# Tuning a minibinder against a tripartite tricarboxylate transporter substrate binding protein

The starting design was a 63-residue minibinder with two helices joined by a long, acidic loop. It had no well-defined position on its target, a tripartite tricarboxylate transporter substrate binding protein from Pseudomonadota. All structures and outcomes here were computed by a model, and none was tested experimentally.

Target sequence: MSLRRSILLALMALAPVAAAQDYPSRPIRFIIPYPPGVGTDTVARLLNPDLIERLGQQVVIDNRGGANAIVGTDIAAKATPDGYTMLFCLPANLVINPAYYAKLPYDPSRDFTPLIHLDNLAFMLTVNPSLPVKTVADLINLARAKPGQLNFGSSGLGSSPQMASELIKVMAKVNMVHVPFRGGGPALAALMAGEVQFWVGTVISQLPHVKSGRLRAVAVTTKNRLASLPDLPTIGETLPGYESVIWHGVVVPKGTPAAIVRQLNAAFNSVLRLPEIAKRLRNSGVEPVGGTPEEFAALIKSETVTYAKLLKEIGMAGTAR

Starting binder: VDEAALRRAVKAYRLFERSLDQEDFDEEGFGSSDSTDDYFQYFINEVLKNFGVDAEEFLRAVR

Backbone model:
Amino acid sequence: MSLRRSILLALMALAPVAAAQDYPSRPIRFIIPYPPGVGTDTVARLLNPDLIERLGQQVVIDNRGGANAIVGTDIAAKATPDGYTMLFCLPANLVINPAYYAKLPYDPSRDFTPLIHLDNLAFMLTVNPSLPVKTVADLINLARAKPGQLNFGSSGLGSSPQMASELIKVMAKVNMVHVPFRGGGPALAALMAGEVQFWVGTVISQLPHVKSGRLRAVAVTTKNRLASLPDLPTIGETLPGYESVIWHGVVVPKGTPAAIVRQLNAAFNSVLRLPEIAKRLRNSGVEPVGGTPEEFAALIKSETVTYAKLLKEIGMAGTAR
Amino acid sequence: VDEAALRRAVKAYRLFERSLDQEDFDEEGFGSSDSTDDYFQYFINEVLKNFGVDAEEFLRAVR
């Protein structure tokens, strides 16, 4: 009787501990802070079948667009830190908005734990072919000779295309004028028509027009030249330290257990290393990265400082509502 | 005063104004173009000063 009691009590004491270690045990919510069918959604949906396979649970894409990604980011910031909510992120919601908006309902450093750096979407500096600019140095020299006379487009106020061009302006100390558009398509059309002089936009959207001669490629915005465009220099070869890309990543609510963070990170890295996934991402214009949560945390920290300084220097810090 | 600068400012404004009538679609890969911020306010307060043009003089020119 006493031996059976001791075994029974020991079994009862172990059962709660075993149940607490079961993760994931239900569907995971993957918040995408943009409408369905745009590039963040496309990347998430491309990765998702293989994520589901590795995690053994559904990963439910939940598009929560609006207010420059603030709506979806705020929802994720307030989610339970239990591993069942994660957020697709990029410079806009993690590092630009904190510097651009006077008031945000979230704080990335307080509210999130970085999970993984998924990929980079490279930009390309292009000009209208009628502009006498073939190099970054030519652009800078022309801007110095004609201050305030070169217009550059963007996909909107506070957009990554704007920031990539503003960074050139600040680092080169030249006066060039931002003309915002409501989307990359209208901005690109204006550039091809010669209505603005240059912009910085995605390689994937611009490369057909470069090949057709409607645009001239000057440089890429990446740290290193792209393997696919080995003859196209980086802006950093002229302006040391210049780098501007859209990076994509995933974050989870602050306080998510470290073991869950490692498990999610491992699942994402496993998917990103699949050759067919890497090929599909590259065909969509993004380069897979992967890595540790700490590597992504370091990127976010560095980029937070960069954009705070940039927005202050261009007079946009705290000006959005 | 500087009529050439005023003409450049008006041209930049007309480009911006035309884009407001287009569908608000963005490849989010550019990170922020679905903002509903007041683009007109941004142009008057931030863009226009880069031309060195007085706001009252500009507003009369665009009617």
């Amino acid at each position: 009787m006493s031996l059976r009691r001791s075994i029974l009590l020991a079994l009862m004491a172990l059962a709660p501990v075993a149940a607490a270690q079961d993760y994931p045990s239900r569907p995971i919510r993957f918040i995408i802070p943009y409408p369905p069918g745009v590039g963040t959604d496309t990347v998430a949906r491309l990765l998702n079948p293989d994520l589901i396979e590795r995690l053994g649970q559904q990963v439910v894409i939940d598009n929560r667009g609006g207010a420059n990604a603030i709506v979806g980011t705020d929802i994720a910031a307030k989610a339970t830190p239990d591993g069942y909510t994660m957020l697709f992120c990029l410079p806009a919601n993690l590092v630009i908005n904190p510097a651009y908006y006077a008031k945000l309902p979230y704080d990335p450093s307080r509210d999130f734990t970085p999970l993984i750096h998924l990929d980079n979407l490279a930009f390309m500096l292009t000009v209208n072919p009628s502009l006498p600019v073939k190099t970054v140095a030519d652009l800078i020299n022309l801007a110095r000779a004609k201050p305030g006379q070169l217009n550059f487009g963007s996909s909107g106020l506070g957009s990554s295309p704007q920031m990539a061009s503003e960074l050139i302006k600040v680092m080169a100390k030249v006066n060039m004028v931002h003309v915002p558009f409501r989307g990359g398509g209208p901005a690109l059309a204006a550039l091809m028509a010669g209505e603005v002089q240059f912009w910085v936009g995605t390689v994937i959207s611009q490369l057909p027009h470069v090949k057709s001669g409607r645009l001239r490629a000057v440089a890429v915005t990446t740290k290193n030249r792209l393997a696919s465009l080995p003859d196209l220099p980086t802006i950093g070869e002229t302006l040391p330290g210049y780098e501007s890309v859209i990076w994509h990543g995933v974050v989870v609510p602050k306080g998510t257990p470290a073991a869950i963070v490692r498990q999610l990170n491992a699942a994402f890295n496993s998917v990103l290393r699949l050759p067919e996934i890497a090929k599909r991402l590259r065909n969509s214009g993004v380069e897979p990265v992967g890595g540790t949560p700490e590597e992504f945390a370091a990127l976010i920290k560095s980029e937070t400082v960069t954009y705070a300084k940039l927005l202050k220097e261009i007079g946009m810090a705290g000006t959005a509502r | 005063v500087d009529e050439a600068a005023l003409r450049r400012a008006v041209k930049a404004y007309r480009l911006f104004e035309r884009s407001l009538d287009q569908e608000d679609f963005d490849e989010e890969g550019f990170g922020s173009s679905d903002s509903t911020d007041d683009y007109f306010q941004y142009f008057i307060n931030e863009v226009l000063k880069n031309f060195g043009v007085d706001a009252e003089e500009f507003l009369r020119a665009v009617r």

Each mutant was built on and compared with the baseline, the best design up to that point. Mutations always refer to the binder.

## 1. S19F + S32L

With S19F in the first helix and S32L in the loop, predicted affinity decreased. Both traded a small polar serine for a hydrophobic side chain, but the binder still had no reliable placement, so no contact could explain the drop.

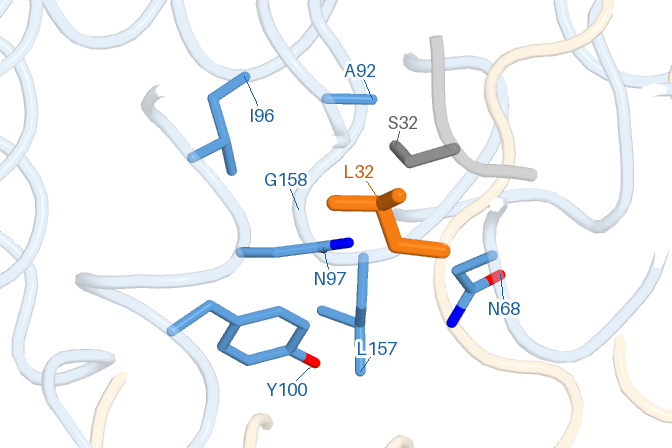
S32L near target Asn68, Tyr100 and Leu157, with the old side chain in gray, the new one in orange and target residues in blue. Throughout, dashed lines are the polar contacts of just the one model drawn; only those that persist from model to model count as bonds in the text.

## 2. A12S + S35Y

A12S + S35Y left predicted binding about level. Neither a hydroxyl in the first helix nor an aromatic ring in the loop settled the binder onto the target, and the starting design remained the baseline.

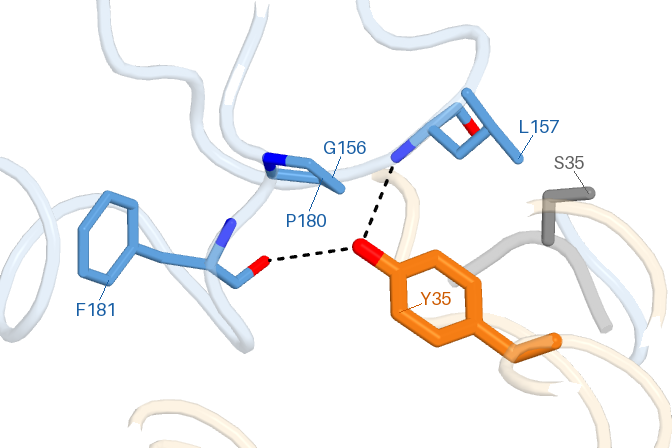
S35Y near target Leu157, Pro180 and Phe181, with the old binder superposed on the new pose.

## 3. N50Y + F51I

N50Y + F51I, both in the second helix, made a poorer predicted binder. The pair shifted an aromatic ring one position along, but the pose stayed too uncertain to suggest a cause.

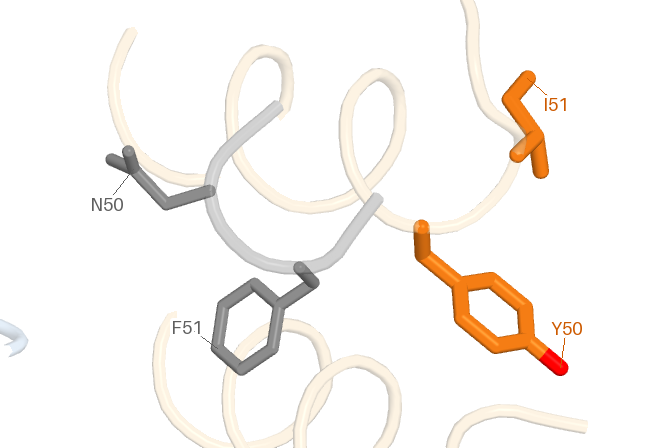
N50Y and F51I, with the old binder superposed on the new pose and no target residue close enough to draw.

## 4. L20F + D37N

The modelled interaction hardly changed with L20F + D37N, one in each helix. The binder's new Phe20 grazed target Arg182, and its Asn37 brushed target Arg321. These glancing contacts apparently added little, and the pair was dropped.

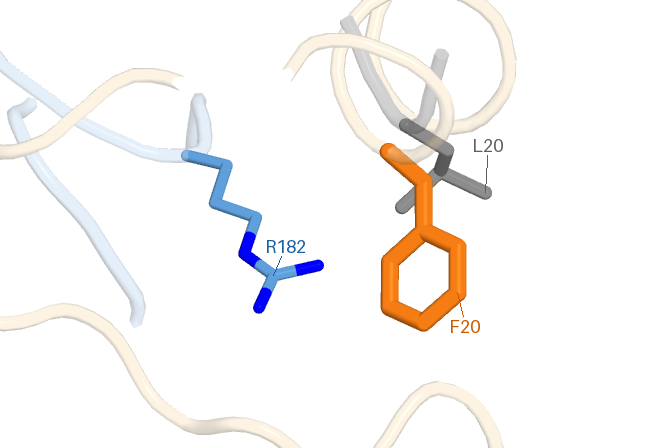
L20F beside target Arg182.

## 5. L15T + S33R

L15T + S33R was predicted to diminish binding. It shrank a hydrophobic side chain in the first helix and put a positive charge in the loop. With no dependable pose before or after, the reason was unclear.

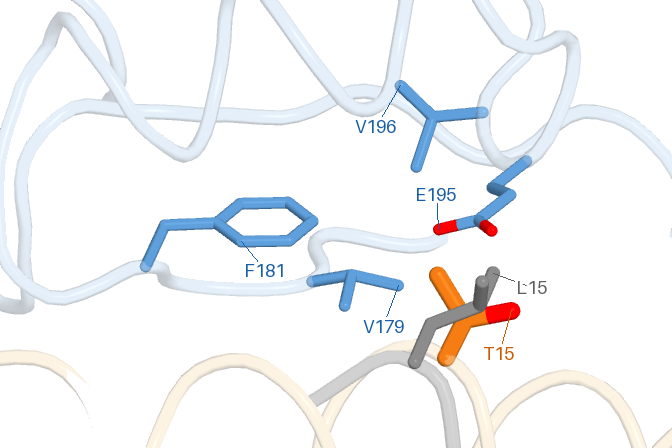
L15T near target Val179, Phe181 and Glu195.

## 6. S19Y + F30R

S19Y + F30R was about as likely to bind as the baseline, by the model. Contacts did emerge: binder Tyr19 lay against target Phe181, Pro186 and Ala190 and hydrogen-bonded to Glu195, while binder Arg30 met target Asn68. Plausible contacts alone did not make a better design, and the baseline stood.

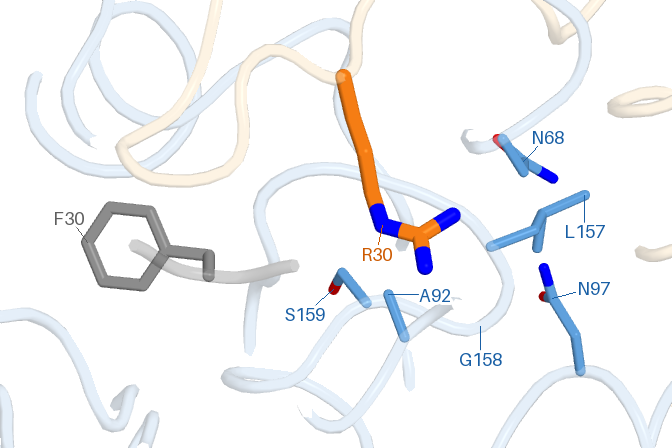
F30R near target Asn68, Ala92 and Ser159, with the old binder superposed on the new pose.

## 7. S33D + D34F

Predicted affinity increased with the loop mutations S33D + D34F, and this mutant became the baseline. The previously unplaced binder now had a defined pose. Its Asp33 hydrogen-bonded to the backbone of target Ala67. Its Phe34 rested against target Gly156, Leu157 and Pro180, and made a backbone hydrogen bond to Arg182.

In effect, the negative charge moved back one position, making room for a ring. Aspartate is a good acceptor for backbone NH groups and phenylalanine suits a nonpolar patch, so either or both could have helped.

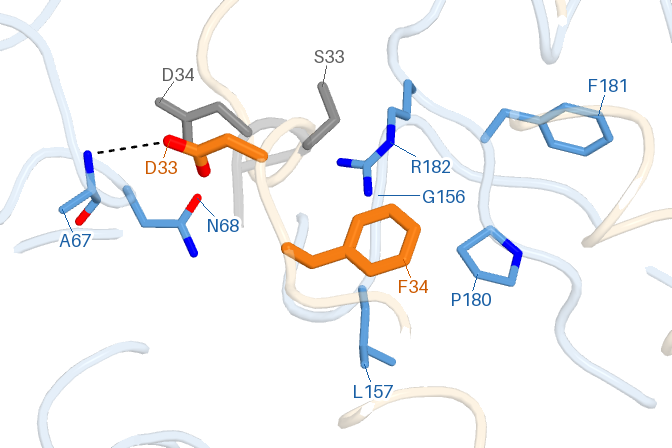
D34F and S33D among target Ala67, Asn68, Leu157, Pro180 and Arg182, with the old binder superposed on the new pose.

## 8. L15H + F25V

The modelled interaction got much weaker with L15H + F25V, and the defined pose was lost. Binder Leu15 had nestled against target Val179, Phe181 and Glu195, whereas Phe25 in the loop had only skimmed target Arg182. A polar histidine may have suited that largely hydrophobic patch poorly, though Phe25 could also have been supporting the loop.

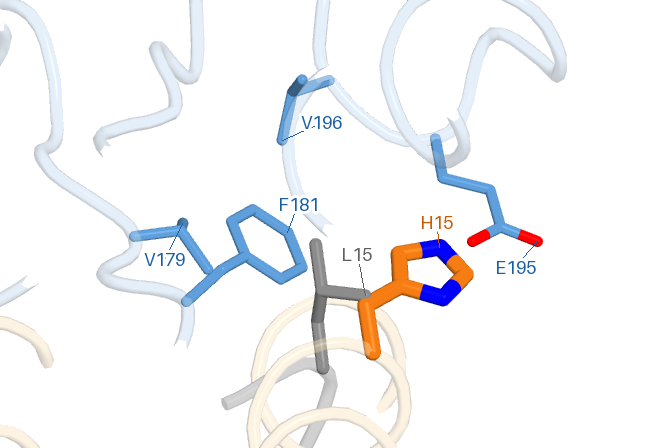
L15H beside target Val179, Phe181, Glu195 and Val196.

## 9. F16M + Q22S

F16M + Q22S gave a far better predicted binder and took over as the baseline. The mutated residues' own contacts changed little. Met16, in the first helix, sat on target Pro180 as Phe16 had, and Ser22, in the loop, was as marginal as Gln22, near target Pro186.

More happened around them. Binder Ala12 gained contact with target Val179, and binder Ser19 reached target Pro186 and hydrogen-bonded to the Arg182 backbone. In the second helix, Glu46 and Asn50 lost their packing against target Gly315 and Asn175, respectively. A flexible methionine and a smaller serine perhaps let the first helix seat more closely, but their effects were not separated.

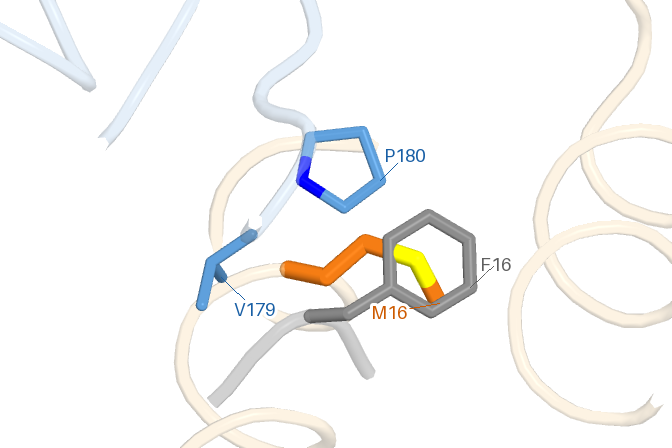
F16M next to target Val179 and Pro180.

## 10. K11V + F51M

K11V + F51M made no real difference to predicted affinity and was not kept. Position 11 had no consistent target contact either way, and binder Met51 covered target Val177 as Phe51 had, suggesting that the ring was dispensable. Binder Glu28 gained a hydrogen bond to target Thr202, while binder Tyr42 lost one to target Gln162 and Phe30 left target Ser159.

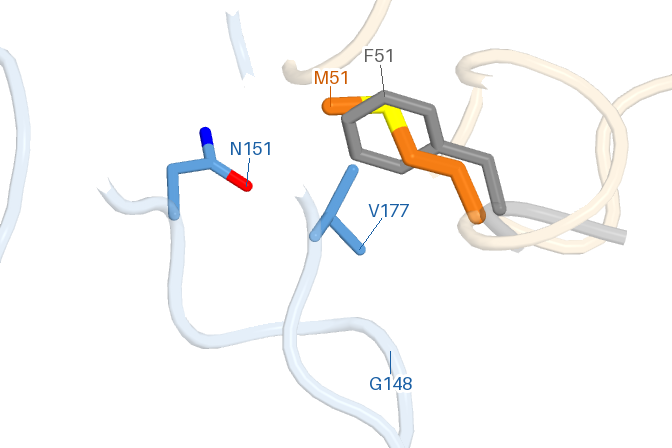
F51M near target Gly148, Asn151 and Val177.

## 11. L20K + V47L

L20K + V47L was predicted to diminish binding sharply. Binder Leu20 had made a backbone hydrogen bond to target Arg182, which Lys20 only grazed, possibly because the positive charges repelled. In the second helix, Leu47 lost the light contact Val47 had with target Val177, His178 and Pro180. Binder Ala12, Tyr39 and Asn50 also shed contacts, hinting at a wider shift.

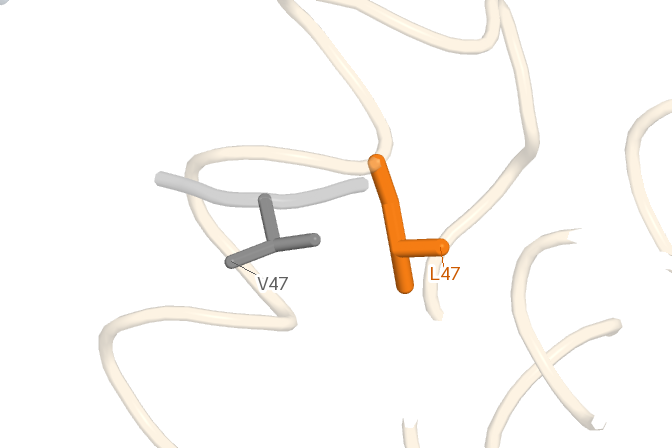
V47L, with the old binder superposed on the new pose and no target residue within drawing range.

## 12. L20A + Y39N

Predicted affinity fell steeply with L20A + Y39N, and the binder no longer held a clear pose. Its Tyr39, in the second helix, had spanned target Leu157, Pro180, Phe181 and Arg182, a surface too broad for a small polar asparagine. Alanine could in principle have kept the backbone bond at position 20, but the leucine side chain may have helped position it.

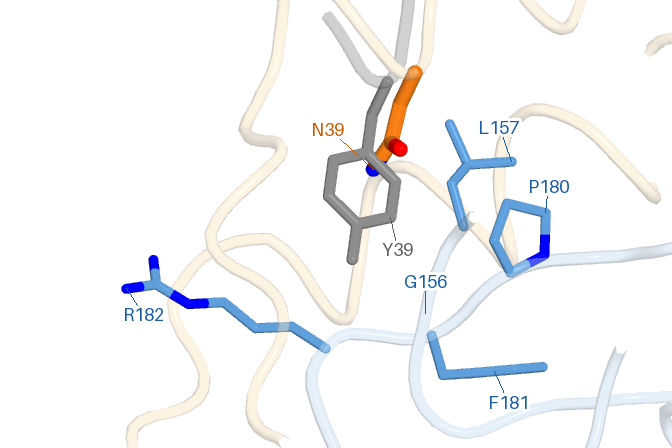
Y39N beside target Leu157, Pro180, Phe181 and Arg182.

## 13. R18Y + D33N

R18Y + D33N was less likely to bind, by the model. Binder Arg18 had formed a salt bridge with target Glu195, and Tyr18 found no lasting partner. Binder Asn33 still touched target Gly66 and Ala67 but lacked the hydrogen bonds Asp33 had made to the backbone of Ala67 and Asn68. Either lost charge could have contributed.

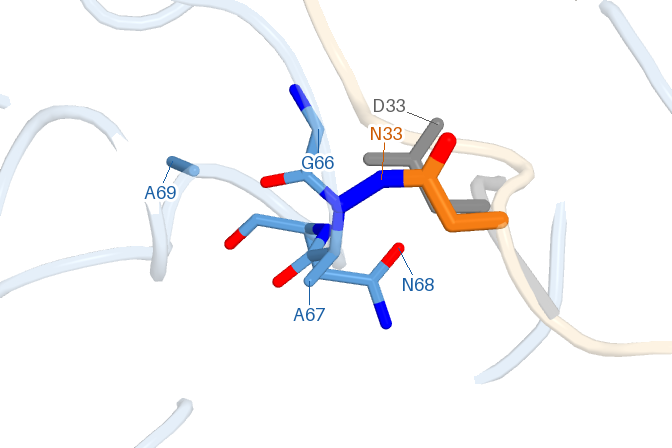
D33N against target Gly66, Ala67, Asn68 and Ala69.

## 14. Y39N + Y42H

Y39N + Y42H made a much poorer predicted binder. Asn39 kept none of the tyrosine's contacts. Binder Tyr42 had packed against target Leu157, His178, Pro180 and Met316 and hydrogen-bonded to Gln162 and His178, but the shorter His42 retained only Leu157. Binder Phe34 also lost its hold on target Tyr101, Arg182 and Ala320. Both mutants carrying Y39N fared badly, which suggested that Tyr39 mattered, although it was never changed alone.

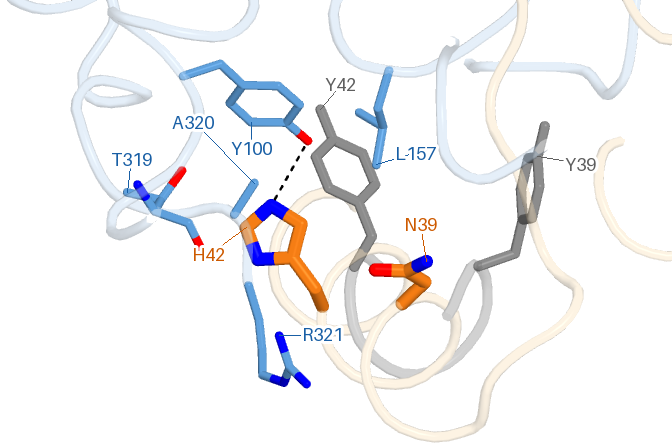
Y42H and Y39N with target Tyr100, Leu157 and Ala320, the old binder superposed on the new pose.

## 15. R8E + E28A

With R8E + E28A, the modelled interaction got weaker. Binder Arg8, early in the first helix, had leaned on target Gln149, and Glu8 made no stable contact. In the loop, Glu28 had packed against target Ile246, while Ala28 scarcely reached it or Leu90. Side-chain length may have counted at both sites.

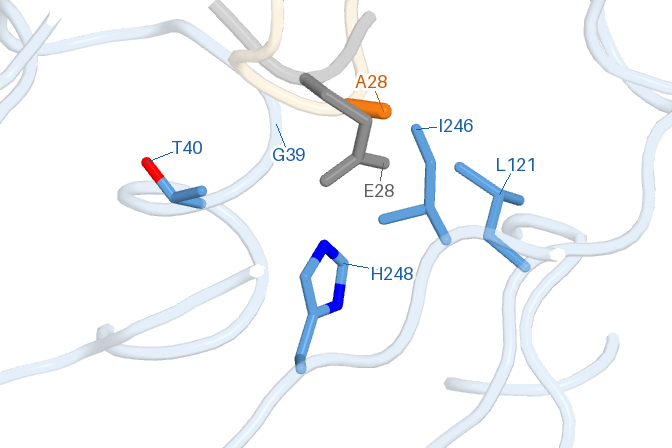
E28A near target Gly39, Thr40, Ile246 and His248.

## 16. A12Y + L20F

A12Y + L20F caused a large decrease in predicted affinity. Locally it looked fine: binder Tyr12 kept alanine's contact with target Val179 and added a hydrogen bond to Asn151, and binder Phe20 kept the backbone bond to target Arg182. Farther off, binder Arg8 left target Gln149, Asp33 left target Gly66, and Phe34 lost its bond to Arg182. The extra bulk may have nudged the whole binder out of place.

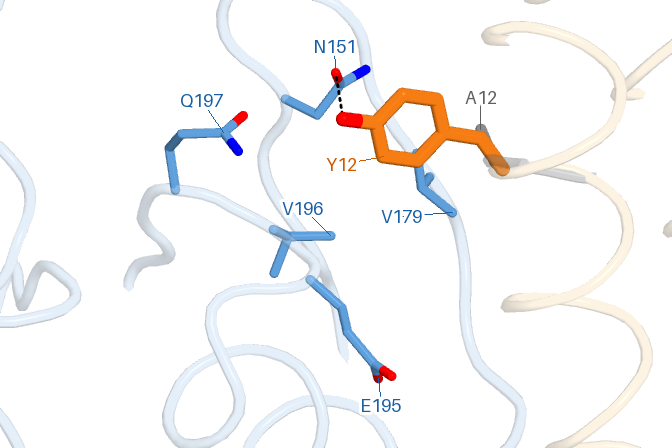
A12Y among target Asn151, Val179, Glu195 and Val196.

## 17. M16W + E28M

M16W + E28M was far less likely to bind, by the model, and its placement became uncertain. Binder Met16 had rested on target Pro180, and Glu28 on target Ile246. Tryptophan may have been too large, in keeping with the earlier gain when Phe16 was replaced, but the loss of charge at position 28 could not be ruled out as a cause.

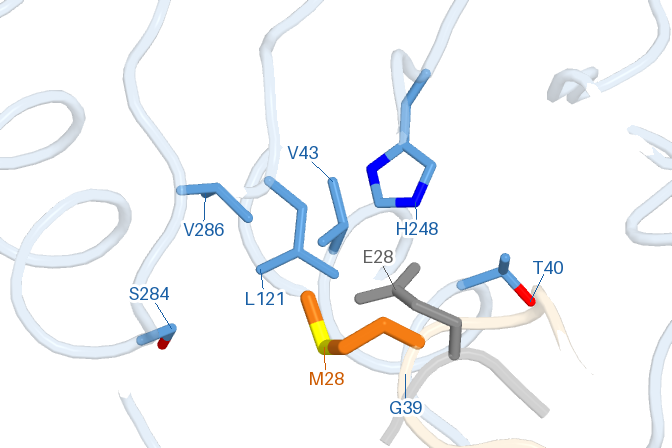
E28M near target Gly39, Thr40, Leu121 and His248.

## The resulting design

The best design was mutant 9, carrying F16M + Q22S + S33D + D34F. It was a far better predicted binder than the start, with a confidently modelled interface.

Final binder: VDEAALRRAVKAYRLMERSLDSEDFDEEGFGSDFSTDDYFQYFINEVLKNFGVDAEEFLRAVR

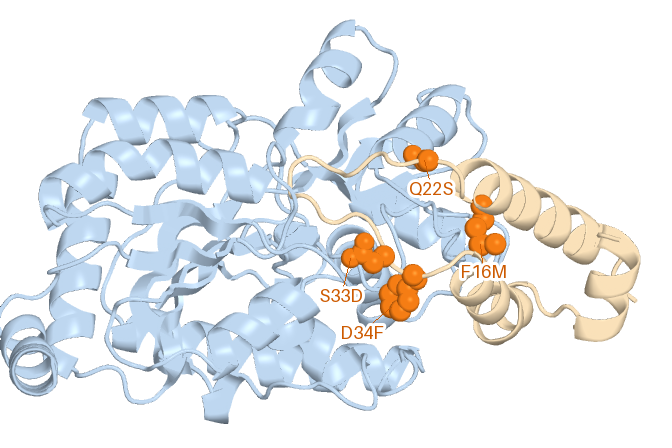
The final complex, with the target in pale blue, the binder in pale orange and the side chains that differ from the start as orange spheres.

## What this target wants

The predictions favored a binder gathered around target Leu157 and the stretch from Val177 to Arg182. Aromatic binder residues covered much of this surface: Phe34 reached from Leu157 to Tyr100 and Tyr101, Tyr39 lay across Pro180 and Phe181, and Tyr42 combined packing with hydrogen bonds. At the edge, either phenylalanine or methionine served at binder position 51.

On the first helix, the model preferred modest side chains, with small Ala12 and Ser19 and hydrophobic Leu15, Met16 and Leu20. It also favored Arg18 opposite target Glu195, Asp33 against the target backbone at Ala67 and Asn68, and the long side chains of Arg8 and Glu28.

The predictions argued against large rings at binder positions 12 and 16, histidine at 15, lysine or alanine at 20, shrinking the tyrosines at 39 and 42, and removing the charges at 18 and 33. Since every mutation was tested in a pair, these preferences remain inferences.